Mutating a minibinder against a DUF3224 domain-containing protein from Massilia glaciei

Target sequence: MRVSGTFTITMKPIAPAEHAGRTAIGRISLDKQYQGALSASGKGEMMTAVTDTKGSAAYVALERITGTLAGRKGSFVVQHAGTMSAAKEKLSVVIVPDSGTEQLSGISGTLAIKIDDGQHVYVFDYLLPAPH

Starting binder sequence: RRRRIRFRLELPGDLVVDIEVDYDDDDFDDSVVAVIVNRGVQVEIRIRNNEIEFTVTDGDETYDVVFVLGRGRDPFLVLVRRRRRR

Folding the sequences together gives this model.
């Protein structure tokens, strides 16, 4: 199953960046509002590493998404892992196994994120067990 | 490809920073950055490749903020460092 929509994001620093050598590490809270087939709030934390080589950085995050997916209520957790450099980037956003609750119990899948004309856009590829 | 993103950073003391970036992910030197704040603060902006660095000075508080932009994907990421107070 594949759905798409938009989201907004607000970020807050949790702790000052660690001042250690050439690479700074910081923690940021995430607050997202998802619109569309996924109508939900996302709350989580991002740990970022930014090097003194411009554009070379990485982050990991865990985000709990709570609300409604295609008419089904519940929550689930996604794991983010992103790596960037001037030459390349990778992003993985996957559902943590067995993190689904309520009508979303047993959910698995991936989230793709893109930017389209001033909006953050998600494409959510997911599977749910057949209803009993 | 020409892209535009908006995001919000909430700093201590109820300081809200809204950032809009209009950029070409093949040529970041052609980027336009707008920073909107909810009160009078000093902002200095530097763009280097896919990285936006800015300093926000609010009275005695100084924050160094780094945004790293993805090429149409969302690992844009943020680092915030607070400088020492007097």
């Amino acid at each position: 199953m594949r759905v798409s929509g938009t989201f907004t994001i607000t970020m807050k620093p949790i702790a000052p960046a660690e001042h250690a050598g050439r690479t700074a590490i910081g923690r940021i809270s995430l607050d997202k509002q998802y619109q569309g087939a996924l109508s939900a709030s996302g709350k989580g934390e991002m740990m970022t590493a930014v090097t003194d080589t411009k554009g070379s950085a990485a982050y990991v995050a865990l985000e709990r998404i709570t609300g409604t997916l295609a008419g089904r209520k519940g929550s689930f957790v996604v794991q983010h892992a992103g790596t960037m450099s001037a030459a390349k980037e990778k992003l993985s956003v996957v559902i943590v196994p067995d993190s689904g609750t309520e009508q979303l119990s047993g959910i698995s899948g991936t989230l793709a994120i893109k930017i389209d004309d001033g909006q953050h856009v998600y494409v959510f590829d997911y599977l749910l067990p057949a209803p009993h | 490809r020409r892209r535009r993103i908006r995001f919000r950073l909430e700093l201590p003391g109820d300081l809200v920073v809204d950032i809009e970036v209009d950029y070409d992910d093949d040529d970041f030197d052609d980027s336009v950055v707008a920073v909107i704040v909810n009160r009078g603060v000093q902002v200095e902006i530097r763009i280097r490749n896919n990285e936006i660095e800015f300093t926000v000075t609010d009275g005695d508080e100084t924050y160094d903020v780094v945004f790293v932009l993805g090429r149409g994907r969302d690992p844009f990421l943020v680092l915030v460092r607070r400088r020492r107070r007097r």

Every structure and binding effect described here was predicted by computation, not measured.

Step 1 made the binder mutations R8Q and Y23E, and this form was predicted to grip the target far less tightly. R8 had shared backbone hydrogen bonds with target I9 and M11 and rested against T10, while Y23 had grazed target I115. The variant could not be placed reliably on the target, so the cause stayed unclear.

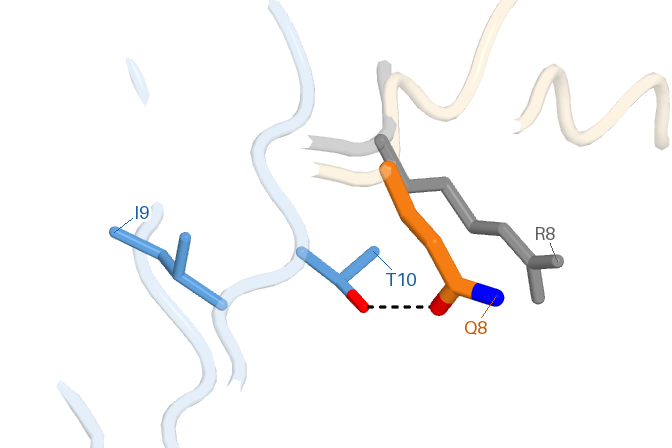
R8Q beside target I9 and T10, with the old side chain gray, the new one orange and target residues blue. The close-ups each come from a single predicted structure, whose polar contacts are dashed; a bond that most other predictions lack is treated as absent in the text.

Step 2 tried L9K and F76W, which presumably made the binder far inferior to the incumbent, still the starting design. Both original side chains had lain against target M11, with F76 also meeting I9 and H120. No trustworthy complex emerged. A charge or a larger ring may have fitted this largely nonpolar patch poorly.

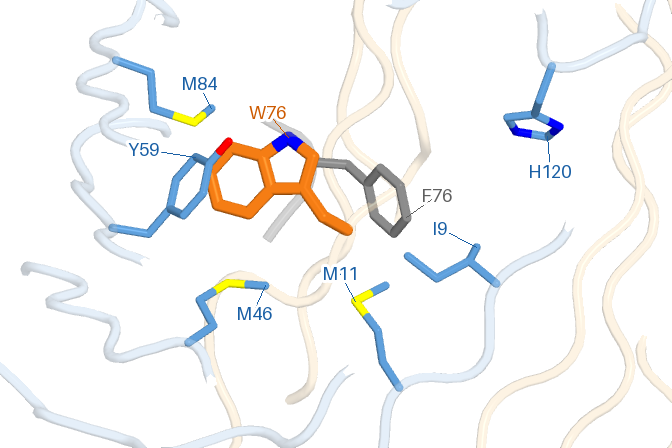
F76W with target I9, M11, Y59 and H120.

Step 3 scored I5L, V66M, R73H and P75L against the incumbent, and predicted binding was judged about equivalent. L5 kept the contact with target I115, M66 settled against target V50, and H73 stayed peripheral. L75 added target G82 to the proline's contacts with Y59, M84 and L91. The extra contact brought no clear benefit, and nothing was kept.

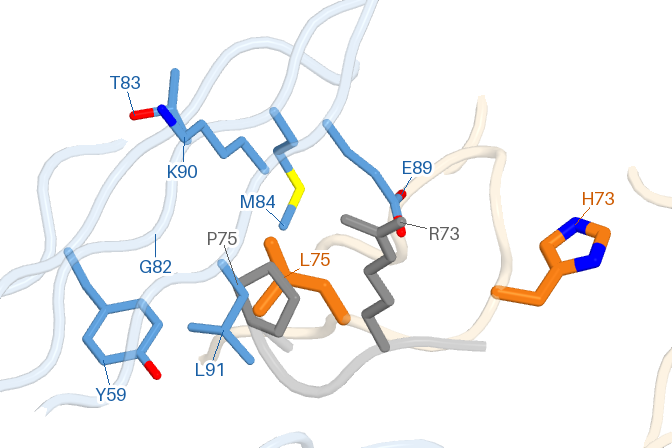
P75L and R73H near target Y59, M84, E89 and L91.

Step 4 introduced R48E and E51Q, which produced a gain in predicted binding. Both positions touched target K54 before and after, and Q51 added a hydrogen bond to the backbone of target G55. Replacing a positive charge with a negative one beside the lysine plausibly helped, though neither mutation was tested alone. The variant became the incumbent.

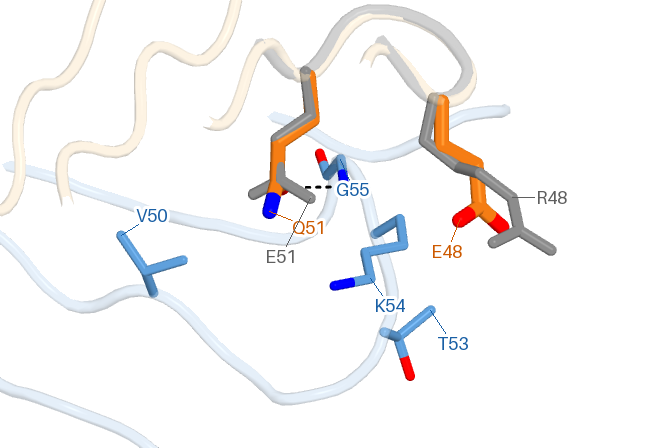
R48E and E51Q around target K54 and G55.

Step 5 combined E48R and R71Q, and per the model they probably impaired recognition of the target. The restored R48 made no stable contact with target K54, consistent with repulsion between like charges. Q71 kept a backbone hydrogen bond to target E89 but lost the arginine's bond to the backbone of A86. Both were discarded.

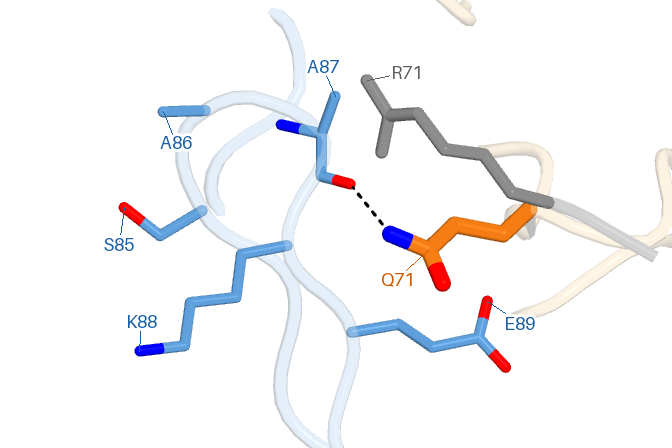
R71Q beside target A86 and E89.

Step 6 made R73K, D74G, P75L and L77I, and predicted affinity rose. P75 had lacked a stable contact in the incumbent, whereas L75 lay against target Y59, M84, E89 and L91. I77 kept target T48, A57, A58 and Y59 and added M84. K73 remained marginal, and G74 gave up the aspartate's hydrogen bond to target H120. Better nonpolar coverage may explain the gain, although P75L had brought none with its partners in step 3. All four were carried forward.

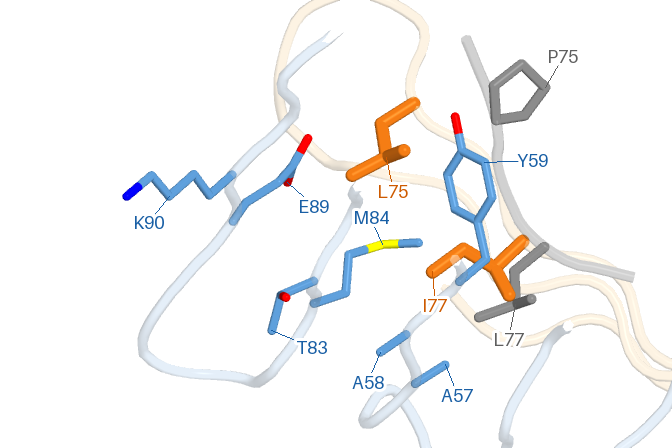
L77I and P75L with target A57, A58, Y59, M84 and E89.

Step 7 gave an F7Q, L9W, E48T and L79Q form that was predicted to hold the target far less tightly. Q7 traded the ring's contact with target M11 for hydrogen bonds to I9 and H120, while W9 stayed on M11. T48 only brushed target K54. Q79 lost target I25 but hydrogen-bonded to A24 and T48 of the target. The new bonds apparently did not make up for what was lost, and the incumbent stood.

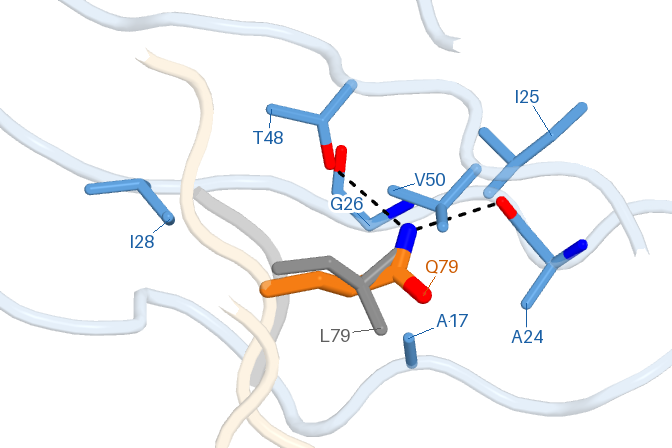
L79Q among target A17, A24, I25, T48 and V50.

Step 8 tried F7T and G74S, which presumably left the binder inferior to the incumbent. T7 still touched target M11 but no longer H120, and S74, like the glycine, only skimmed the target. Binder L75 also lost target L91, and F76 lost target I9. A smaller side chain at 7 or a stiffer loop could have been responsible. Neither was kept.

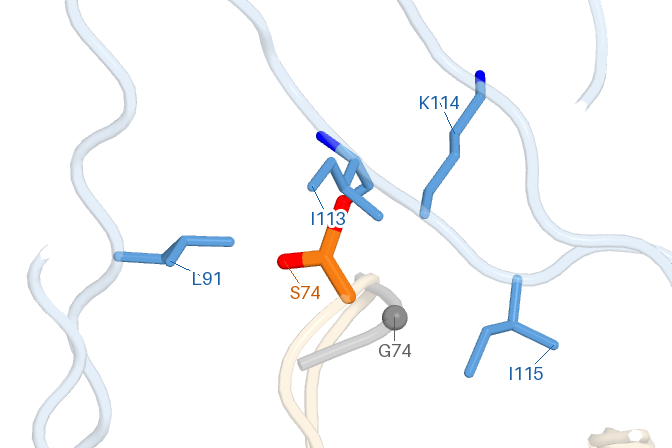
G74S near target L91, I113, K114 and I115.

Step 9 scored R6Q, F7R, R8K and L75D, and predicted binding was judged far worse. Q6 lost the backbone hydrogen bond to target H120, and R7 touched target I9 and M11 but not H120. K8 preserved the arginine's contacts. D75 hydrogen-bonded to target Y59 but left M84 and E89. Charges at the formerly hydrophobic positions 7 and 75 were probably costly to bury. The set was dropped.

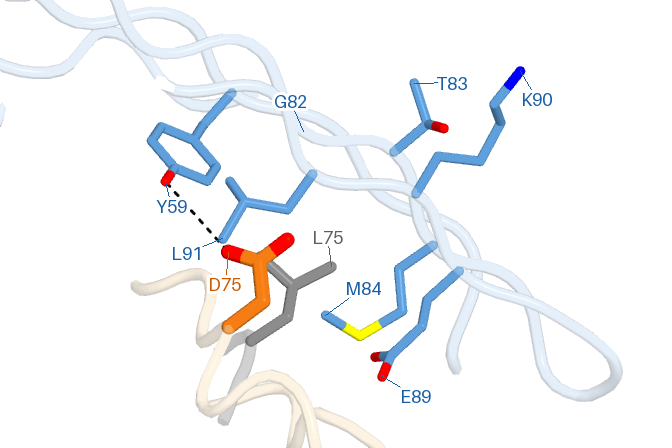
L75D with target Y59, M84, E89 and L91.

Step 10 introduced R8K and P12M, producing a loss in predicted binding. K8 retained the contact with target T10 and the backbone pairing with M11. M12 lost the proline's faint touch on target P13, and binder L75 slipped off target L91. These small changes did not clearly explain the loss, and the incumbent remained.

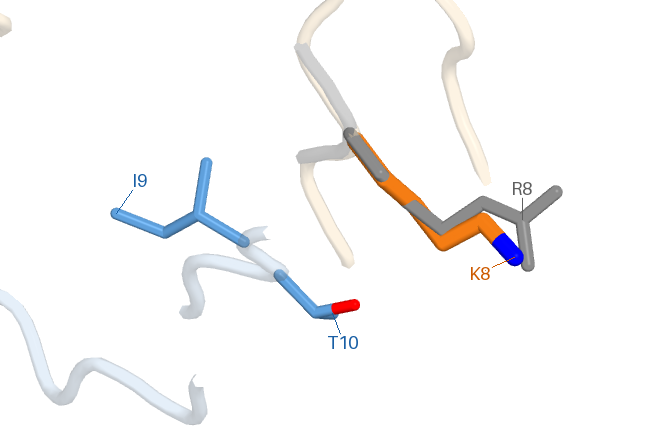
R8K beside target I9 and T10.

Step 11 combined I5M, E10S, K73I and V78E, which per the model probably impaired recognition severely. M5 kept target H120 but lost I115 and Q119. S10 retained its backbone pairing with target M11 but lost T10, and E78 lost the valine's contact with M11. I73 made firmer contact with target E89, L91 and I113, which was evidently not enough. All were rejected.

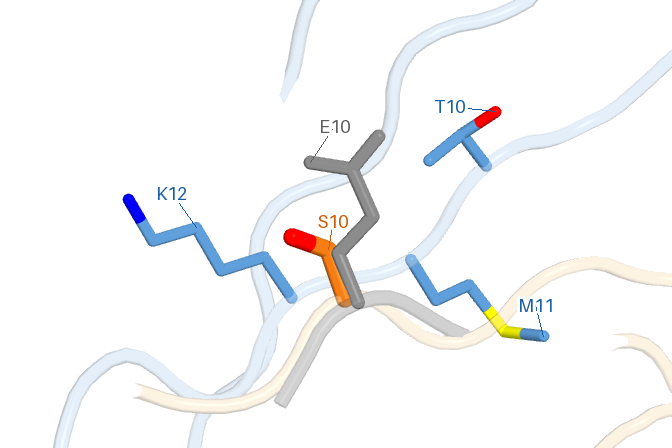
E10S with target T10, M11 and K12.

Step 12 made A34T and V35L, and predicted affinity rose. Neither position, in the binder's third strand, had a stable target contact before or after, so contacts did not explain the gain. An effect on the binder's own fold was possible. This variant became the incumbent.

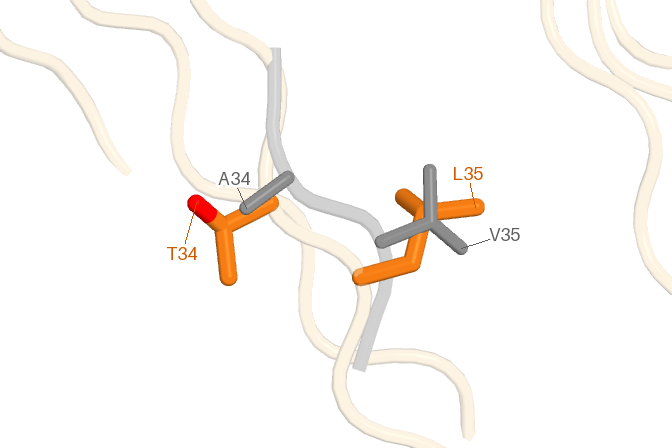
A34T and V35L, with no target residue close enough to draw.

Step 13 gave a V32E and T57V form that was predicted to grip the target about as tightly. Neither the old nor the new side chains engaged the target, and the incumbent was retained.

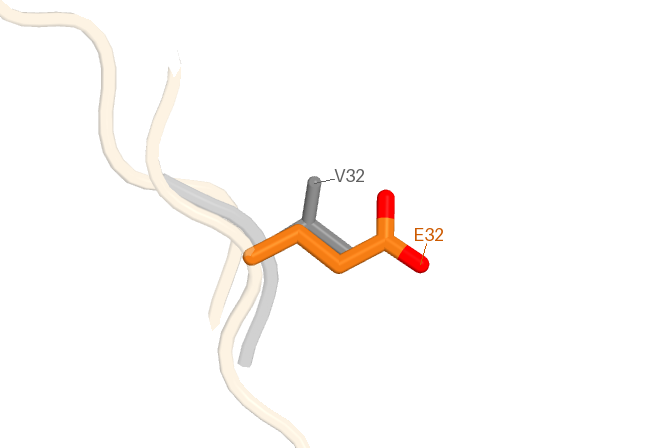
V32E, with no target residue close enough to draw.

Step 14 tried R3Y, I47V, T62V and R86Q, which presumably made the binder superior to the incumbent. R3 had hydrogen-bonded to the backbone of target I115, whereas Y3 leaned against that residue, a reasonable pairing of an aromatic ring with an aliphatic side chain. The other positions had no stable target contact, but indirect contributions could not be excluded. All four were adopted.

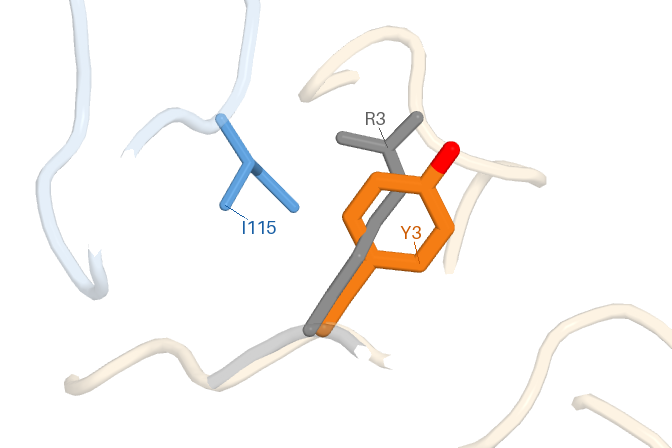
R3Y beside target I115.

Step 15 scored R46E, G74A, L75P and Q86R, and predicted binding was judged far worse. E46 removed a like charge near target K54 but formed no contact. A74 only grazed the target and R86 stayed clear. P75 touched target I113 instead of the leucine's Y59, M84, E89 and L91, suggesting that the loop had shifted off its patch. The incumbent stood.

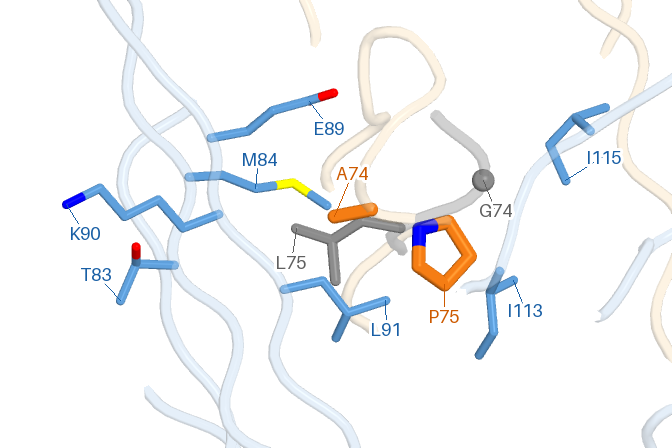
L75P and G74A near target M84, E89, L91 and I113.

Step 16 introduced F7I, V66F, I77F and R81L, producing a large loss in predicted binding. I7 kept target M11 but lost H120, and F66 lost a slight contact with target V50. F77 spread onto target G82 and T83, perhaps too bulky for the site. L81 stayed on target A17 and reached A24 but gave up the hydrogen bond to H19. None was kept.

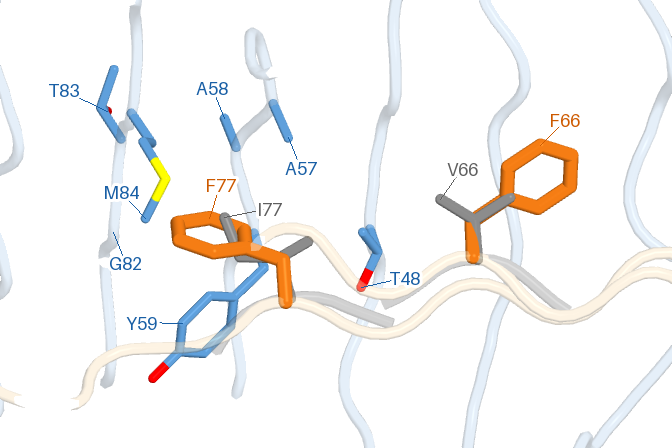
I77F and V66F with target T48, A57, Y59, G82, T83 and M84.

Step 17 combined R4G and L79R, which per the model probably impaired recognition. G4 only brushed target G118, where the arginine had rested, and glycine may also have loosened the strand. R79 kept target V50 but lost A17, A24 and I25, as might be expected of a long, charged side chain on a nonpolar surface. Both were dropped.

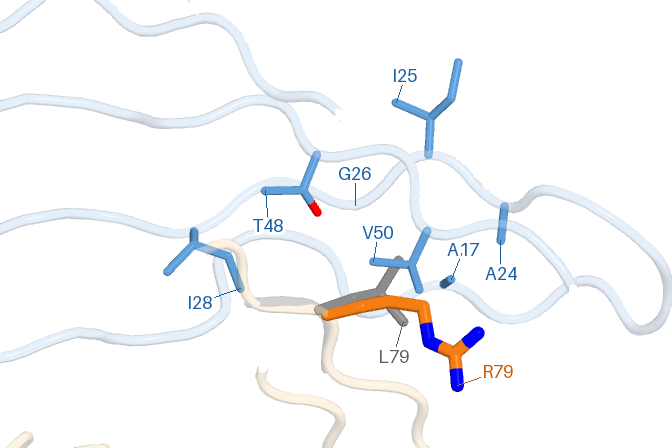
L79R among target A17, A24, I25 and V50.

Step 18 made F28W and L79Q, and predicted affinity stayed about where it was. Binder position 28 remained out of contact. Q79 lost target I25, kept A17, A24 and V50, and again hydrogen-bonded to the target's A24 backbone and T48. This apparent tolerance suggested that the loss in step 7 came mainly from the other mutations. The incumbent was unchanged.

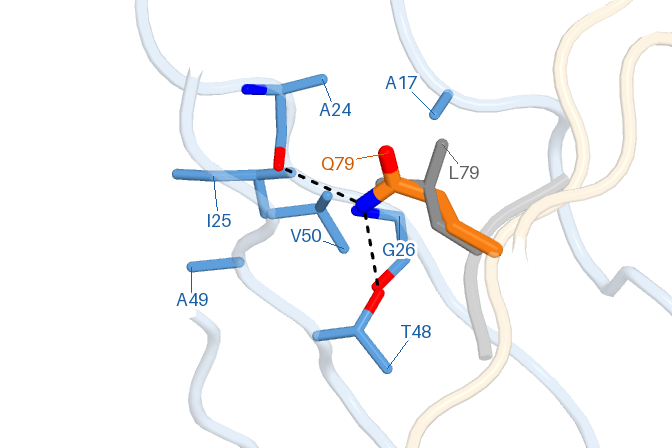
L79Q with target A17, A24, I25, T48 and V50.

The best design was the step 14 variant, predicted to bind far better than the start, with a confidently modelled interface. It carried R3Y, A34T, V35L, I47V, R48E, E51Q, T62V, R73K, D74G, P75L, L77I and R86Q.

Final binder sequence: RRYRIRFRLELPGDLVVDIEVDYDDDDFDDSVVTLIVNRGVQVEIRVENNQIEFTVTDGDEVYDVVFVLGRGKGLFIVLVRRRRRQ

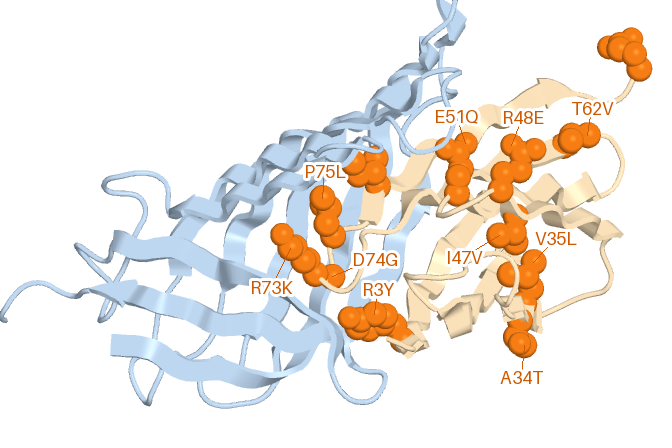
The final complex, with the target pale blue, the binder pale orange and side chains that differ from the start as orange spheres.

The predictions favored an interface carried by the binder's first and last strands and the loop before the last, although the mutations came in groups and single preferences remain inferences. In the first strand, they favored backbone pairing from binder positions 8 and 10 to target I9 and M11, with Y3 and I5 against target I115. Hydrophobic F7, L9, F76 and V78 surrounded target M11, and every variant that replaced one of them fared worse.

The target's Y59 and M84 patch favored medium aliphatic side chains at binder 75 and 77, preceded by glycine at 74. Target K54 favored acidic E48 and E53, with Q51 bonding to the target's G55 backbone. Binder 79 accepted leucine or neutral glutamine, and R81 supplied a hydrogen bond to target H19. The predictions argued against charges at binder 7, 9, 75, 78 and 79, larger rings at 76 and 77, a return to proline at 75 and a positive charge at 48. Added contacts alone did not reliably improve predicted binding.